Designing a minibinder against a bacterial GAF domain-containing protein

The target is a bacterial GAF domain-containing protein, shown here with a sequence that may cover only one domain: MNQAKRLSALLNGEDDPIATLANAAAFLYQELDDLNWCGFYLFRAEKDALVVGPFQGKPACTRIAVGRGVCGTAFARNESVRVGNVHEFAGHIACDGASNSELVVPLRDEDGVPFAVLDLDSPTLNRFSAEDQRRVEESAAIIEKRIRSI

The starting binder, of 66 residues: SLQEVRRLHRRLTRHLDFLGVKIRQYKRNPDGGDAQKVLEEAIRHAEGAAKLSVELKEAIRELARQ

In silico complex, binder last:
């Protein structure tokens, strides 16, 4: 059973959004090598910020302003952002000093409106290729589809 | 149904929240090369919210007929 089918089967039938995101983060963290962080940030309109959700890895920033850092930029643009070297990214927020590359993918509702981001960090420069981005976007689509059903 | 009403309300709320994101993005850089695109996105969210508001009204009316 391929990775996408395994992820879909893992999440099938779960009716709690926190449990869904927690297992999705653990699945991706185990499936993709060379990650030092894998998790979600959830938009909280009353805080005008992304707030850390379920994740694997070391403790992280709990809040990221919309438009700031890789996560805040991806959310504001409603676009995936792939950074080969986080130290060259203008406005980078260093939540974990071990991270050298990062991929952030928005999660969207049925109208295409983002409500969260999936964030992957690696200690290796240029860890995420264009193909890696496409595969992670496929996983994000599975996750957001499950969340829409709750 | 009540489930449909709650779903429409949630969708409407998200459009309005992200419209706020776009307004703030414009405020930060009104002369930027993407400023027109940012406003066009804001309009799309405003239009989505307007449409969902009508759908929500209809769903509430249907619930009230029970």
């Amino acid at each position: 059973m391929n990775q996408a089918k395994r992820l879909s089967a893992l999440l099938n039938g779960e009716d709690d959004p926190i449990a869904t995101l927690a297992n999705a983060a653990a699945f991706l963290y185990q499936e993709l090598d060379d990650l030092n962080w894998c998790g979600f940030y959830l938009f909280r309109a009353e805080k005008d910020a992304l707030v850390v959700g379920p994740f694997q890895g070391k403790p992280a920033c709990t809040r990221i302003a919309v438009g700031r850092g890789v996560c805040g930029t991806a959310f504001a643009r409603n676009e995936s952002v792939r950074v080969g070297n986080v130290h060259e990214f203008a406005g980078h927020i260093a939540c974990d000093g071990a991270s050298n590359s990062e991929l952030v993918v928005p999660l969207r509702d049925e109208d295409g409106v983002p409500f969260a981001v999936l964030d992957l960090d690696s200690p290796t420069l240029n860890r995420f290729s264009a193909e890696d981005q496409r595969r992670v976007e496929e996983s994000a689509a599975i996750i957001e589809k499950r969340i829409r059903s709750i | 149904s009540l489930q449909e009403v709650r779903r429409l309300h949630r969708r409407l709320t998200r459009h309005l929240d992200f419209l706020g994101v776009k307004i703030r993005q414009y405020k930060r850089n009104p002369d930027g090369g993407d400023a027109q695109k940012v406003l066009e996105e804001a309009i799309r969210h405003a239009e989505g919210a307007a449409k969902l508001s009508v759908e929500l009204k209809e769903a509430i009316r249907e619930l009230a007929r029970q």

All structures and effects below are computed predictions, and none has been tested in the laboratory.

Our model estimates that Asp17Glu/Val21Ile diminishes binding relative to the starting design, our first incumbent. Both substitutions add a methylene group to a side chain on the binder's first helix. Neither sequence can be placed reliably on the target, so there are no contacts to explain the difference.

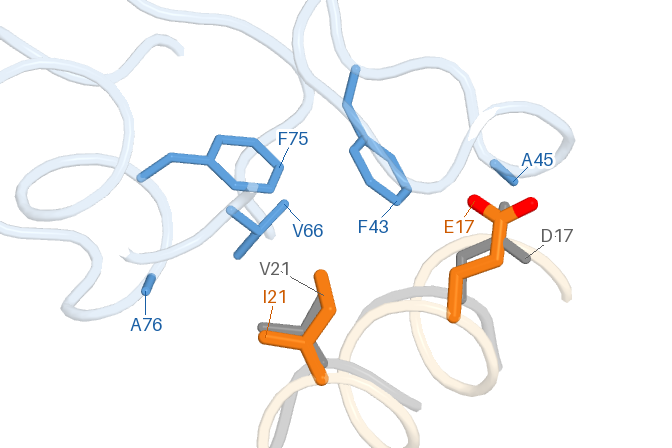
Val21Ile and Asp17Glu near target Phe43, Ala45 and Val66, with old side chains in gray, new ones in orange and target residues in blue. The close-ups each come from a single predicted structure, whose polar contacts are dashed; the text goes by what most predictions agree on, which may be fewer bonds.

Benchmarked against the incumbent, Arg14Leu/Val21Trp ranks lower for predicted binding. It makes the first helix more hydrophobic, but the docking remains uncertain, so we cannot say which substitution is responsible.

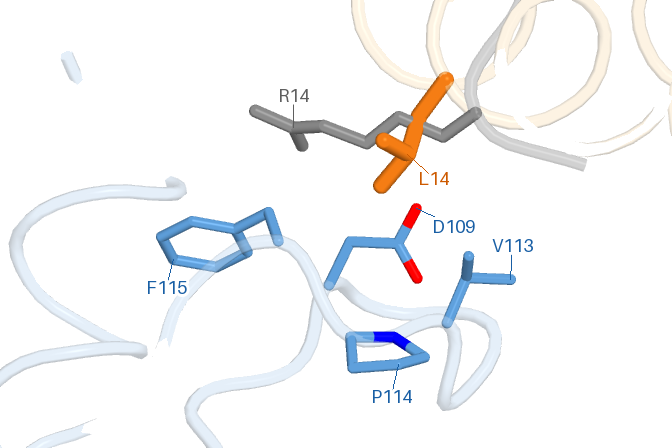
Arg14Leu near target Asp109, Val113, Pro114 and Phe115.

Next is Gln3Arg/Arg14Asn/Phe18Tyr, and the predicted call is enhanced binding. A well-defined complex now appears. Binder Asn14 hydrogen-bonds to target Asp109 and rests against Val113. Binder Tyr18 lays its ring against target Phe75, Val113 and Pro114 and hydrogen-bonds to the backbone of Phe75 and Ala76, using a hydroxyl that phenylalanine lacks. Binder Arg3 finds no lasting partner, so the other two substitutions are the likelier contributors, though neither is isolated. This candidate becomes the incumbent.

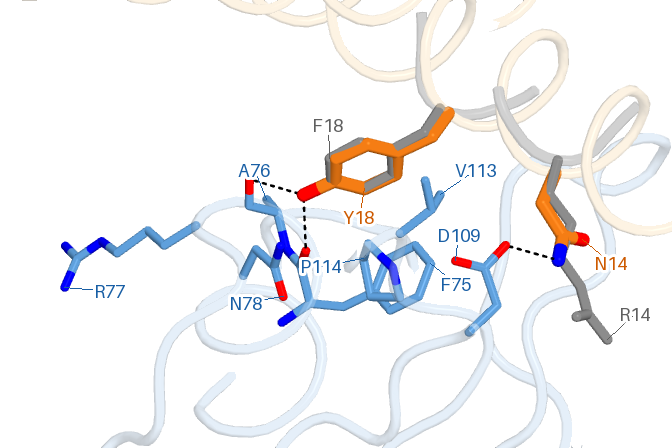
Phe18Tyr and Arg14Asn with target Phe75, Ala76, Asp109, Val113 and Pro114.

The modelled interaction between the target and Asp17Glu/Tyr18Glu suffers badly, and the complex loses its definition. In the incumbent, binder Asp17 lies against target Ala45, while Tyr18 supplies both packing and hydrogen bonds. Glutamate at 18 would put a charge among nonpolar side chains, a plausible cause of the loss.

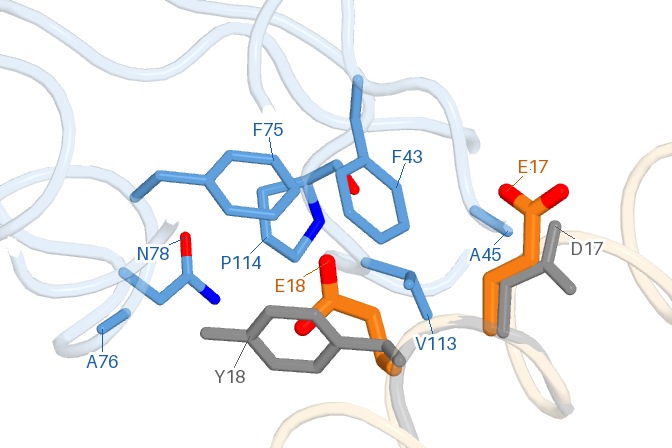
Tyr18Glu and Asp17Glu, laid onto the earlier design's pose, near target Ala45, Phe75, Val113 and Pro114.

The Arg7Leu/Tyr18Glu candidate is expected to bind much less tightly than the incumbent. Again no dependable placement emerges. Binder Arg7 only grazes target Arg148 and Ser149 in the incumbent, so suspicion falls on Tyr18Glu, the substitution shared with the previous candidate.

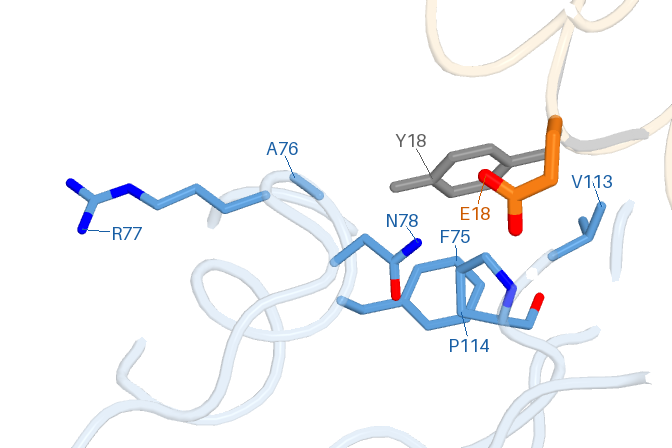
Tyr18Glu, laid onto the earlier design's pose, near target Phe75, Ala76, Val113 and Pro114.

Asp17Asn, assessed against the target, gives a predicted gain in affinity. Binder residue 17 sits against target Ala45 before and after, so no new contact accounts for this. A neutral amide of nearly the same shape may simply be cheaper than a carboxylate to shield from water. Asn17 is carried forward.

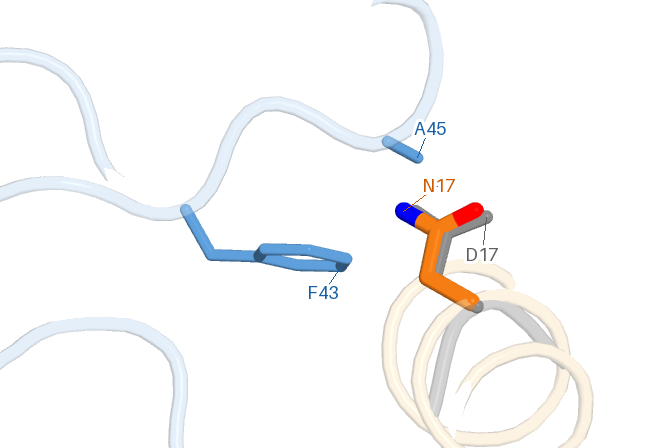
Asp17Asn beside target Phe43 and Ala45.

Our model estimates that Arg11Lys sharply diminishes binding. Binder Arg11 lies along target Glu110 and forms a salt bridge with Asp111. Lysine pairs with both acids but loses the packing. Elsewhere, binder His15 gains a hydrogen bond to target Asp111, and binder Arg10 loses its salt bridge to Glu110. The contacts do not fully explain so large a loss, but arginine's broad, flat guanidinium may fit this acidic loop better than a compact amine. Keeping the charge is not enough.

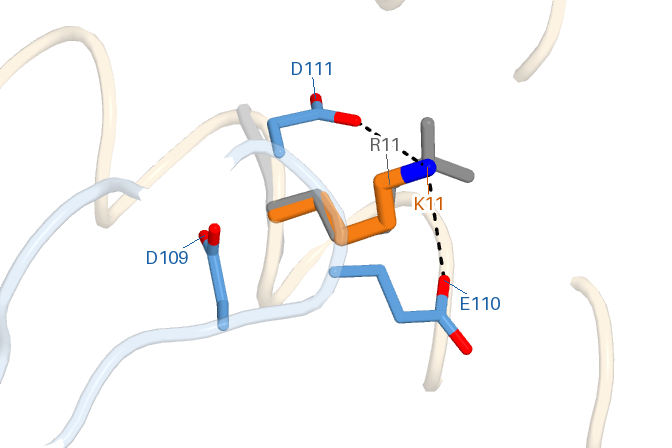
Arg11Lys with target Asp109, Glu110 and Asp111.

Benchmarked against the incumbent, Arg6Leu ranks about equally for predicted binding. Neither side chain at this first-helix position makes lasting contact with the target, which fits the indifference. The incumbent keeps Arg6.

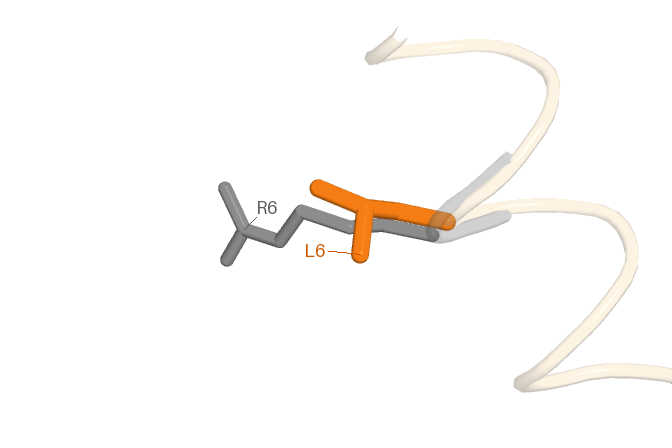
Arg6Leu, with no target residue close enough to be drawn.

For Arg3Tyr/Arg7Met/Asn17Asp, the predicted call is essentially unchanged binding. Binder residue 3 skims target Ser149 either way, with tyrosine also reaching Arg148. Binder Met7 reduces a salt bridge with target Glu110 to a light touch, and Asp17 stays against Ala45. Since asparagine at 17 is preferred when tested alone, the other substitutions may be offsetting its removal. None is kept.

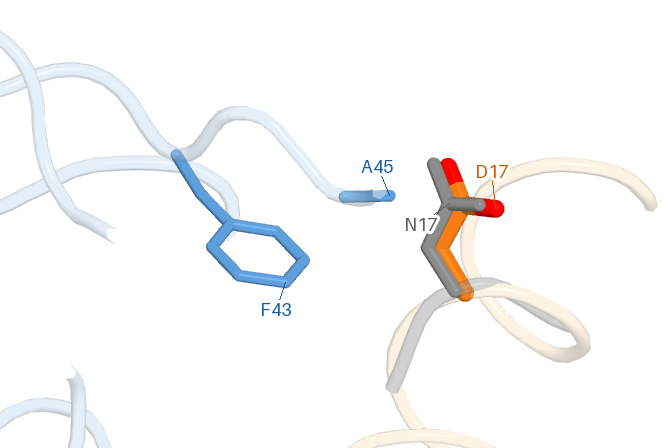
Asn17Asp beside target Phe43 and Ala45.

The modelled interaction between the target and Arg11Lys/Asn17Ala/Lys22Leu suffers greatly, leaving no reliable complex. Lysine at 11 is already costly on its own. The candidate also shortens the side chain facing target Ala45 and removes binder Lys22, whose hydrogen bond to the backbone of target Ala76 a leucine side chain cannot make. We cannot separate these effects.

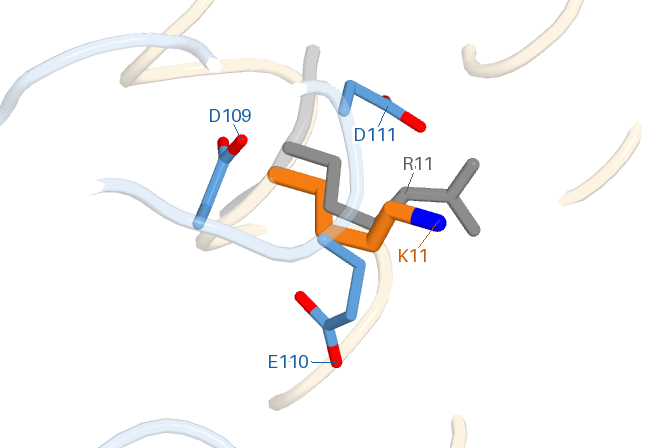
Arg11Lys near the target loop carrying Asp109, Glu110 and Asp111.

The Arg24Gln/Gln25Leu/Glu40Arg candidate is expected to bind more tightly than the incumbent, and replaces it. This is despite binder Gln24 giving up arginine's salt bridge and packing with target Asp48, which it now only brushes. Binder Leu25, like the glutamine before it, just reaches target Ala76, and residue 40, on the second helix, has no steady partner in either form. Elsewhere, binder Arg7 settles against target Glu110 and binder His15 hydrogen-bonds to Asp111. The gain may reflect a small reseating of the helix, but no single substitution can be credited.

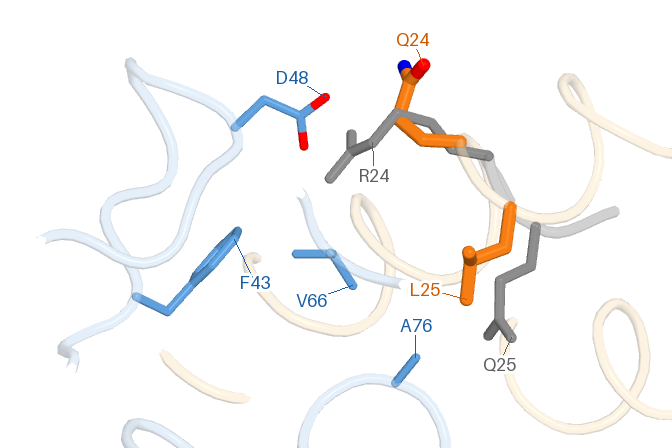
Arg24Gln and Gln25Leu with target Phe43, Asp48, Val66 and Ala76.

Arg7Met/His45Gln, assessed against the target, gives a predicted gain in affinity. Both positions actually loosen their contacts. Binder Met7 trades packing and a salt bridge with target Glu110 for a glancing touch, and Gln45, on the second helix, draws back from target Val113. Meanwhile binder Asn14 gains a hydrogen bond to the backbone of target Val113 and loses packing against Asp109, and binder His15 switches from hydrogen bonding to packing with target Asp111. Perhaps relaxing the edges lets the centre fit better, though the contacts leave this open. Both substitutions are carried forward.

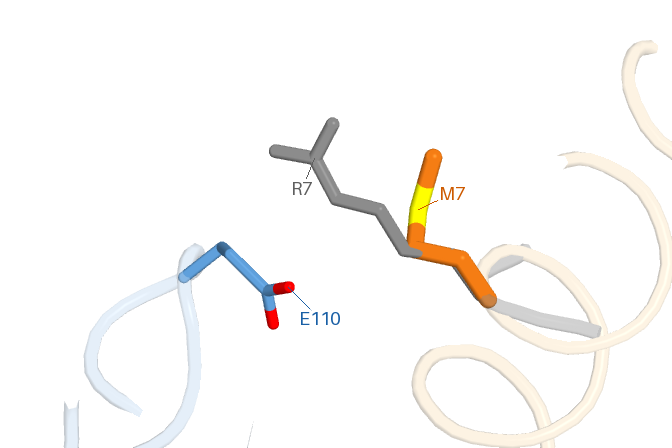
Arg7Met beside target Glu110.

Our model estimates that Asn14Trp/Tyr18His/Gln24Met greatly diminishes binding, and it can no longer place the binder with confidence. Tryptophan is probably too bulky where binder Asn14 bonds to target Asp109 and Val113. Histidine is shorter and more polar than Tyr18 and may not span its site. Binder Gln24 has only a marginal contact with target Asp48 to lose.

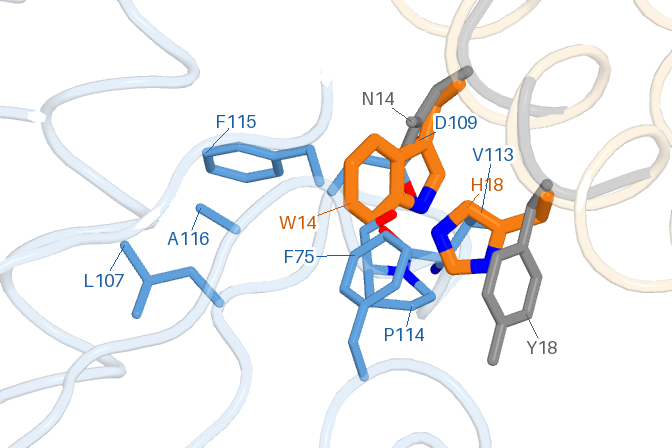
Tyr18His and Asn14Trp, laid onto the earlier design's pose, near target Phe75, Asp109, Val113 and Pro114.

Benchmarked against the incumbent, Asn14Ile/Tyr18Val/Val21Ile ranks far lower for predicted binding. The docking again becomes uncertain. The new side chains at 14 and 18 cannot hydrogen-bond, and isoleucine adds bulk where binder Val21 already meets target Phe43 and Val66. All three are beta-branched, which helices tend to disfavor, although position 21 is already so. Hydrophobicity alone seems a poor replacement for matched polar groups.

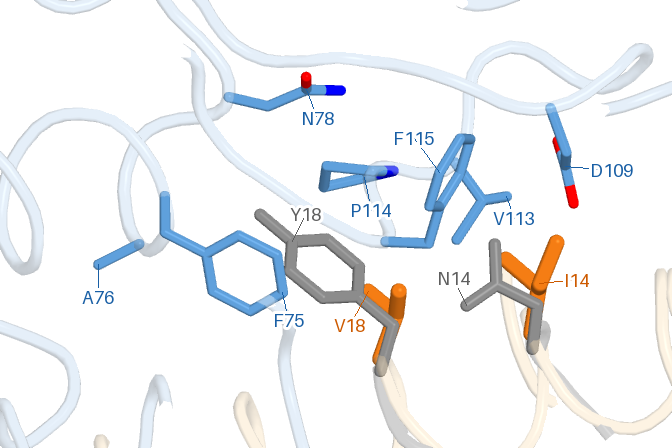
Tyr18Val and Asn14Ile, laid onto the earlier design's pose, near target Phe75, Asp109, Val113 and Pro114.

For Leu52Val, the predicted call is little or no change in binding. This second-helix position only grazes target Asp111 with either side chain. Binder His15 regains its hydrogen bond to Asp111 while Asn14 loses its bond to the backbone of target Val113, possibly an even exchange. Leu52 stays.

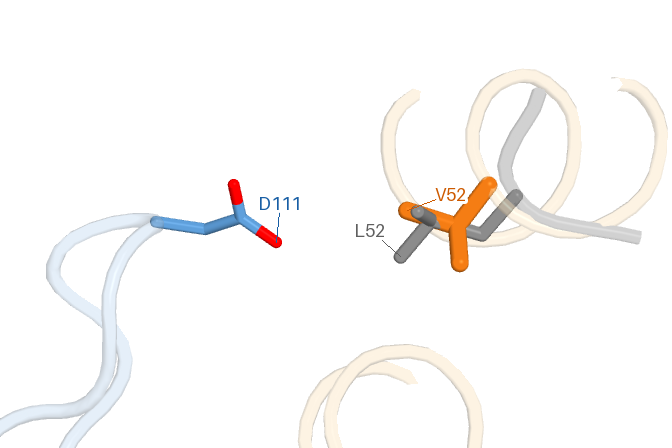
Leu52Val near target Asp111.

The modelled interaction between the target and Arg3Met/Asn14Gln/Asn17Ser suffers severely. Binder Gln14 keeps the amide but loses both hydrogen bonds, merely skimming target Asp109, Val113, Pro114 and Phe115. Binder Ser17 makes only faint contact with target Phe43 and Ala45, against which Asn17 nestles in the incumbent, and Met3 loses a slight touch on Ser149. A likely reading is that length matters, with glutamine too long at 14 and serine too short at 17.

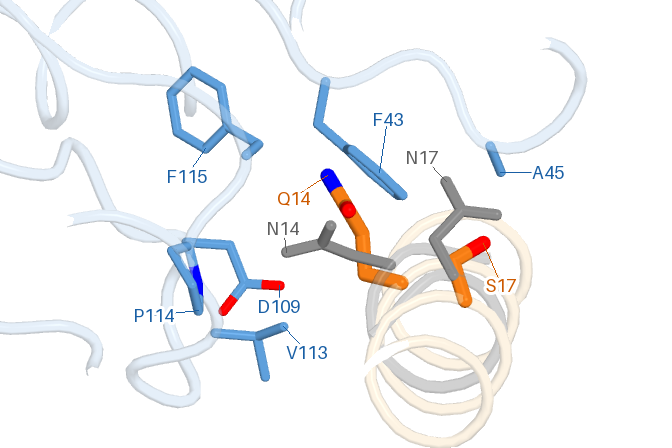
Asn14Gln and Asn17Ser with target Phe43, Ala45, Asp109 and Val113.

The Tyr18Phe/Leu25Met candidate is expected to bind less tightly than the incumbent. Binder Phe18 still meets target Val113 and Pro114, but loses the packing against Phe75 and both backbone hydrogen bonds. Binder Met25 rests on target Ala76, as Leu25 now does in the incumbent. Binder Asn14 also swaps its backbone bond to target Val113 for packing against Asp109. The missing hydroxyl is the likeliest cause, and the retained ring may explain why the loss is smaller than in other candidates altered at 18.

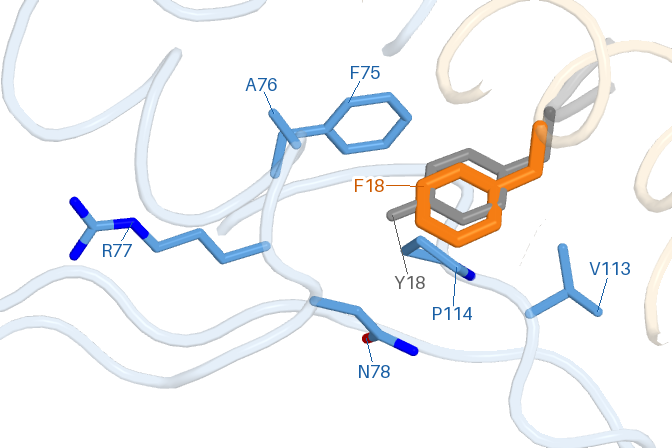
Tyr18Phe with target Phe75, Ala76, Val113 and Pro114.

Arg3Pro/His15Arg/Leu25Glu, assessed against the target, gives a large predicted loss in affinity. Binder Arg15 keeps histidine's contact with target Val113 but not with Asp111, despite the complementary charge. Binder Glu25 leaves the nonpolar side chain of target Ala76, and Pro3 loses the light touch on Ser149 and may disturb the start of the helix. The effects also reach unchanged residues: binder Asn14 loses its backbone bond to target Val113, and Tyr18 loses both its bond and its packing with Phe75.

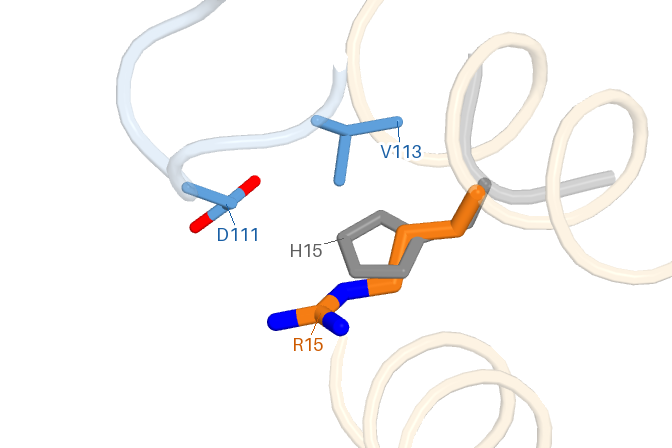
His15Arg with target Asp111 and Val113.

Our model estimates that Arg3Glu/Arg11Ala/Leu25Tyr greatly diminishes binding, with no trustworthy complex remaining. Alanine removes binder Arg11's hold on target Glu110 and Asp111, a strong suspect given the result with lysine. Tyrosine at 25 could also crowd target Ala76, and Glu3 reverses a charge at the rim near target Ser149.

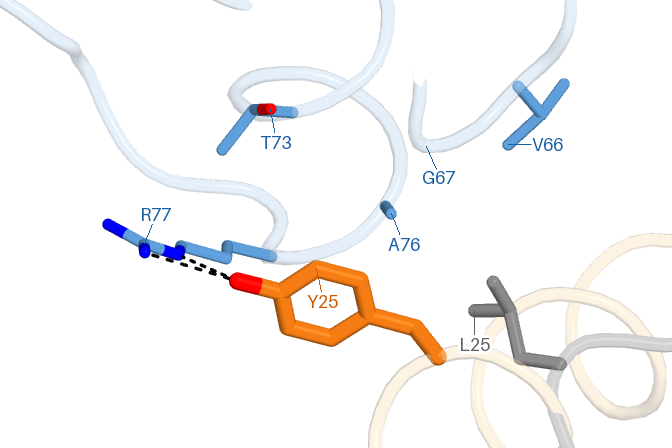
Leu25Tyr near target Val66, Gly67, Ala76 and Arg77.

The best design overall is the incumbent established by Arg7Met/His45Gln. It carries Gln3Arg/Arg7Met/Arg14Asn/Asp17Asn/Phe18Tyr/Arg24Gln/Gln25Leu/Glu40Arg/His45Gln, has a confidently modelled interface, and is predicted to bind far better than the start.

Its sequence: SLREVRMLHRRLTNHLNYLGVKIQLYKRNPDGGDAQKVLREAIRQAEGAAKLSVELKEAIRELARQ

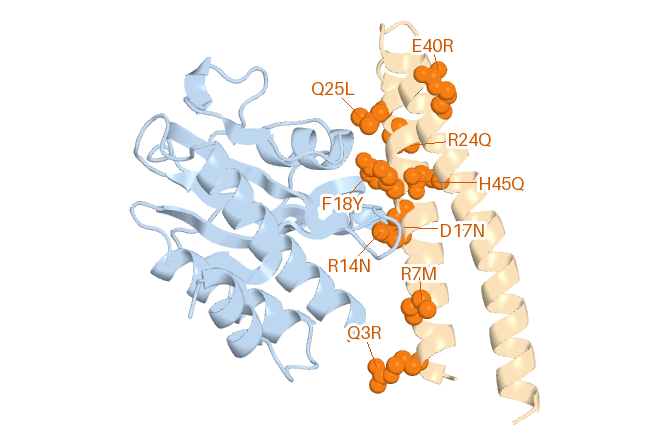
The whole final complex, with the target in pale blue, the binder in pale orange and side chains that differ from the start as orange spheres.

The predictions favor a binder that presents one face of its first helix, from residue 10 to 28. At the centre they favor tyrosine at 18, packing against target Phe75, Val113 and Pro114 while bonding to the backbone of Phe75 and Ala76, and asparagine at 14, bonding to target Asp109 and the Val113 backbone. The target's acidic loop is best met by arginine at 11, supported by binder Arg10, which pairs with Glu110 and also contacts Arg148, and by binder His15 against Asp111 and Val113. Neutral asparagine is preferred at 17, beside target Phe43 and Ala45. Modest nonpolar side chains, Val21 and Leu25, cover target Phe43, Val66 and Ala76, while binder Lys22 and Arg28 bond to the backbone of Ala76 and Val66, respectively. Only the preferences at 11 and 17 rest on single substitutions; the rest are inferred from combinations or from contacts alone.

The predictions argue against lysine at 11, aspartate at 17, longer or nonpolar side chains at 14, and any of the tested replacements for Tyr18, especially those lacking its six-membered ring. Binder positions 6 and 52 tolerate the changes tried, and the peripheral salt bridges from 7 and 24 appear dispensable, so an extra charge pair seems worth less here than a precise fit at the centre.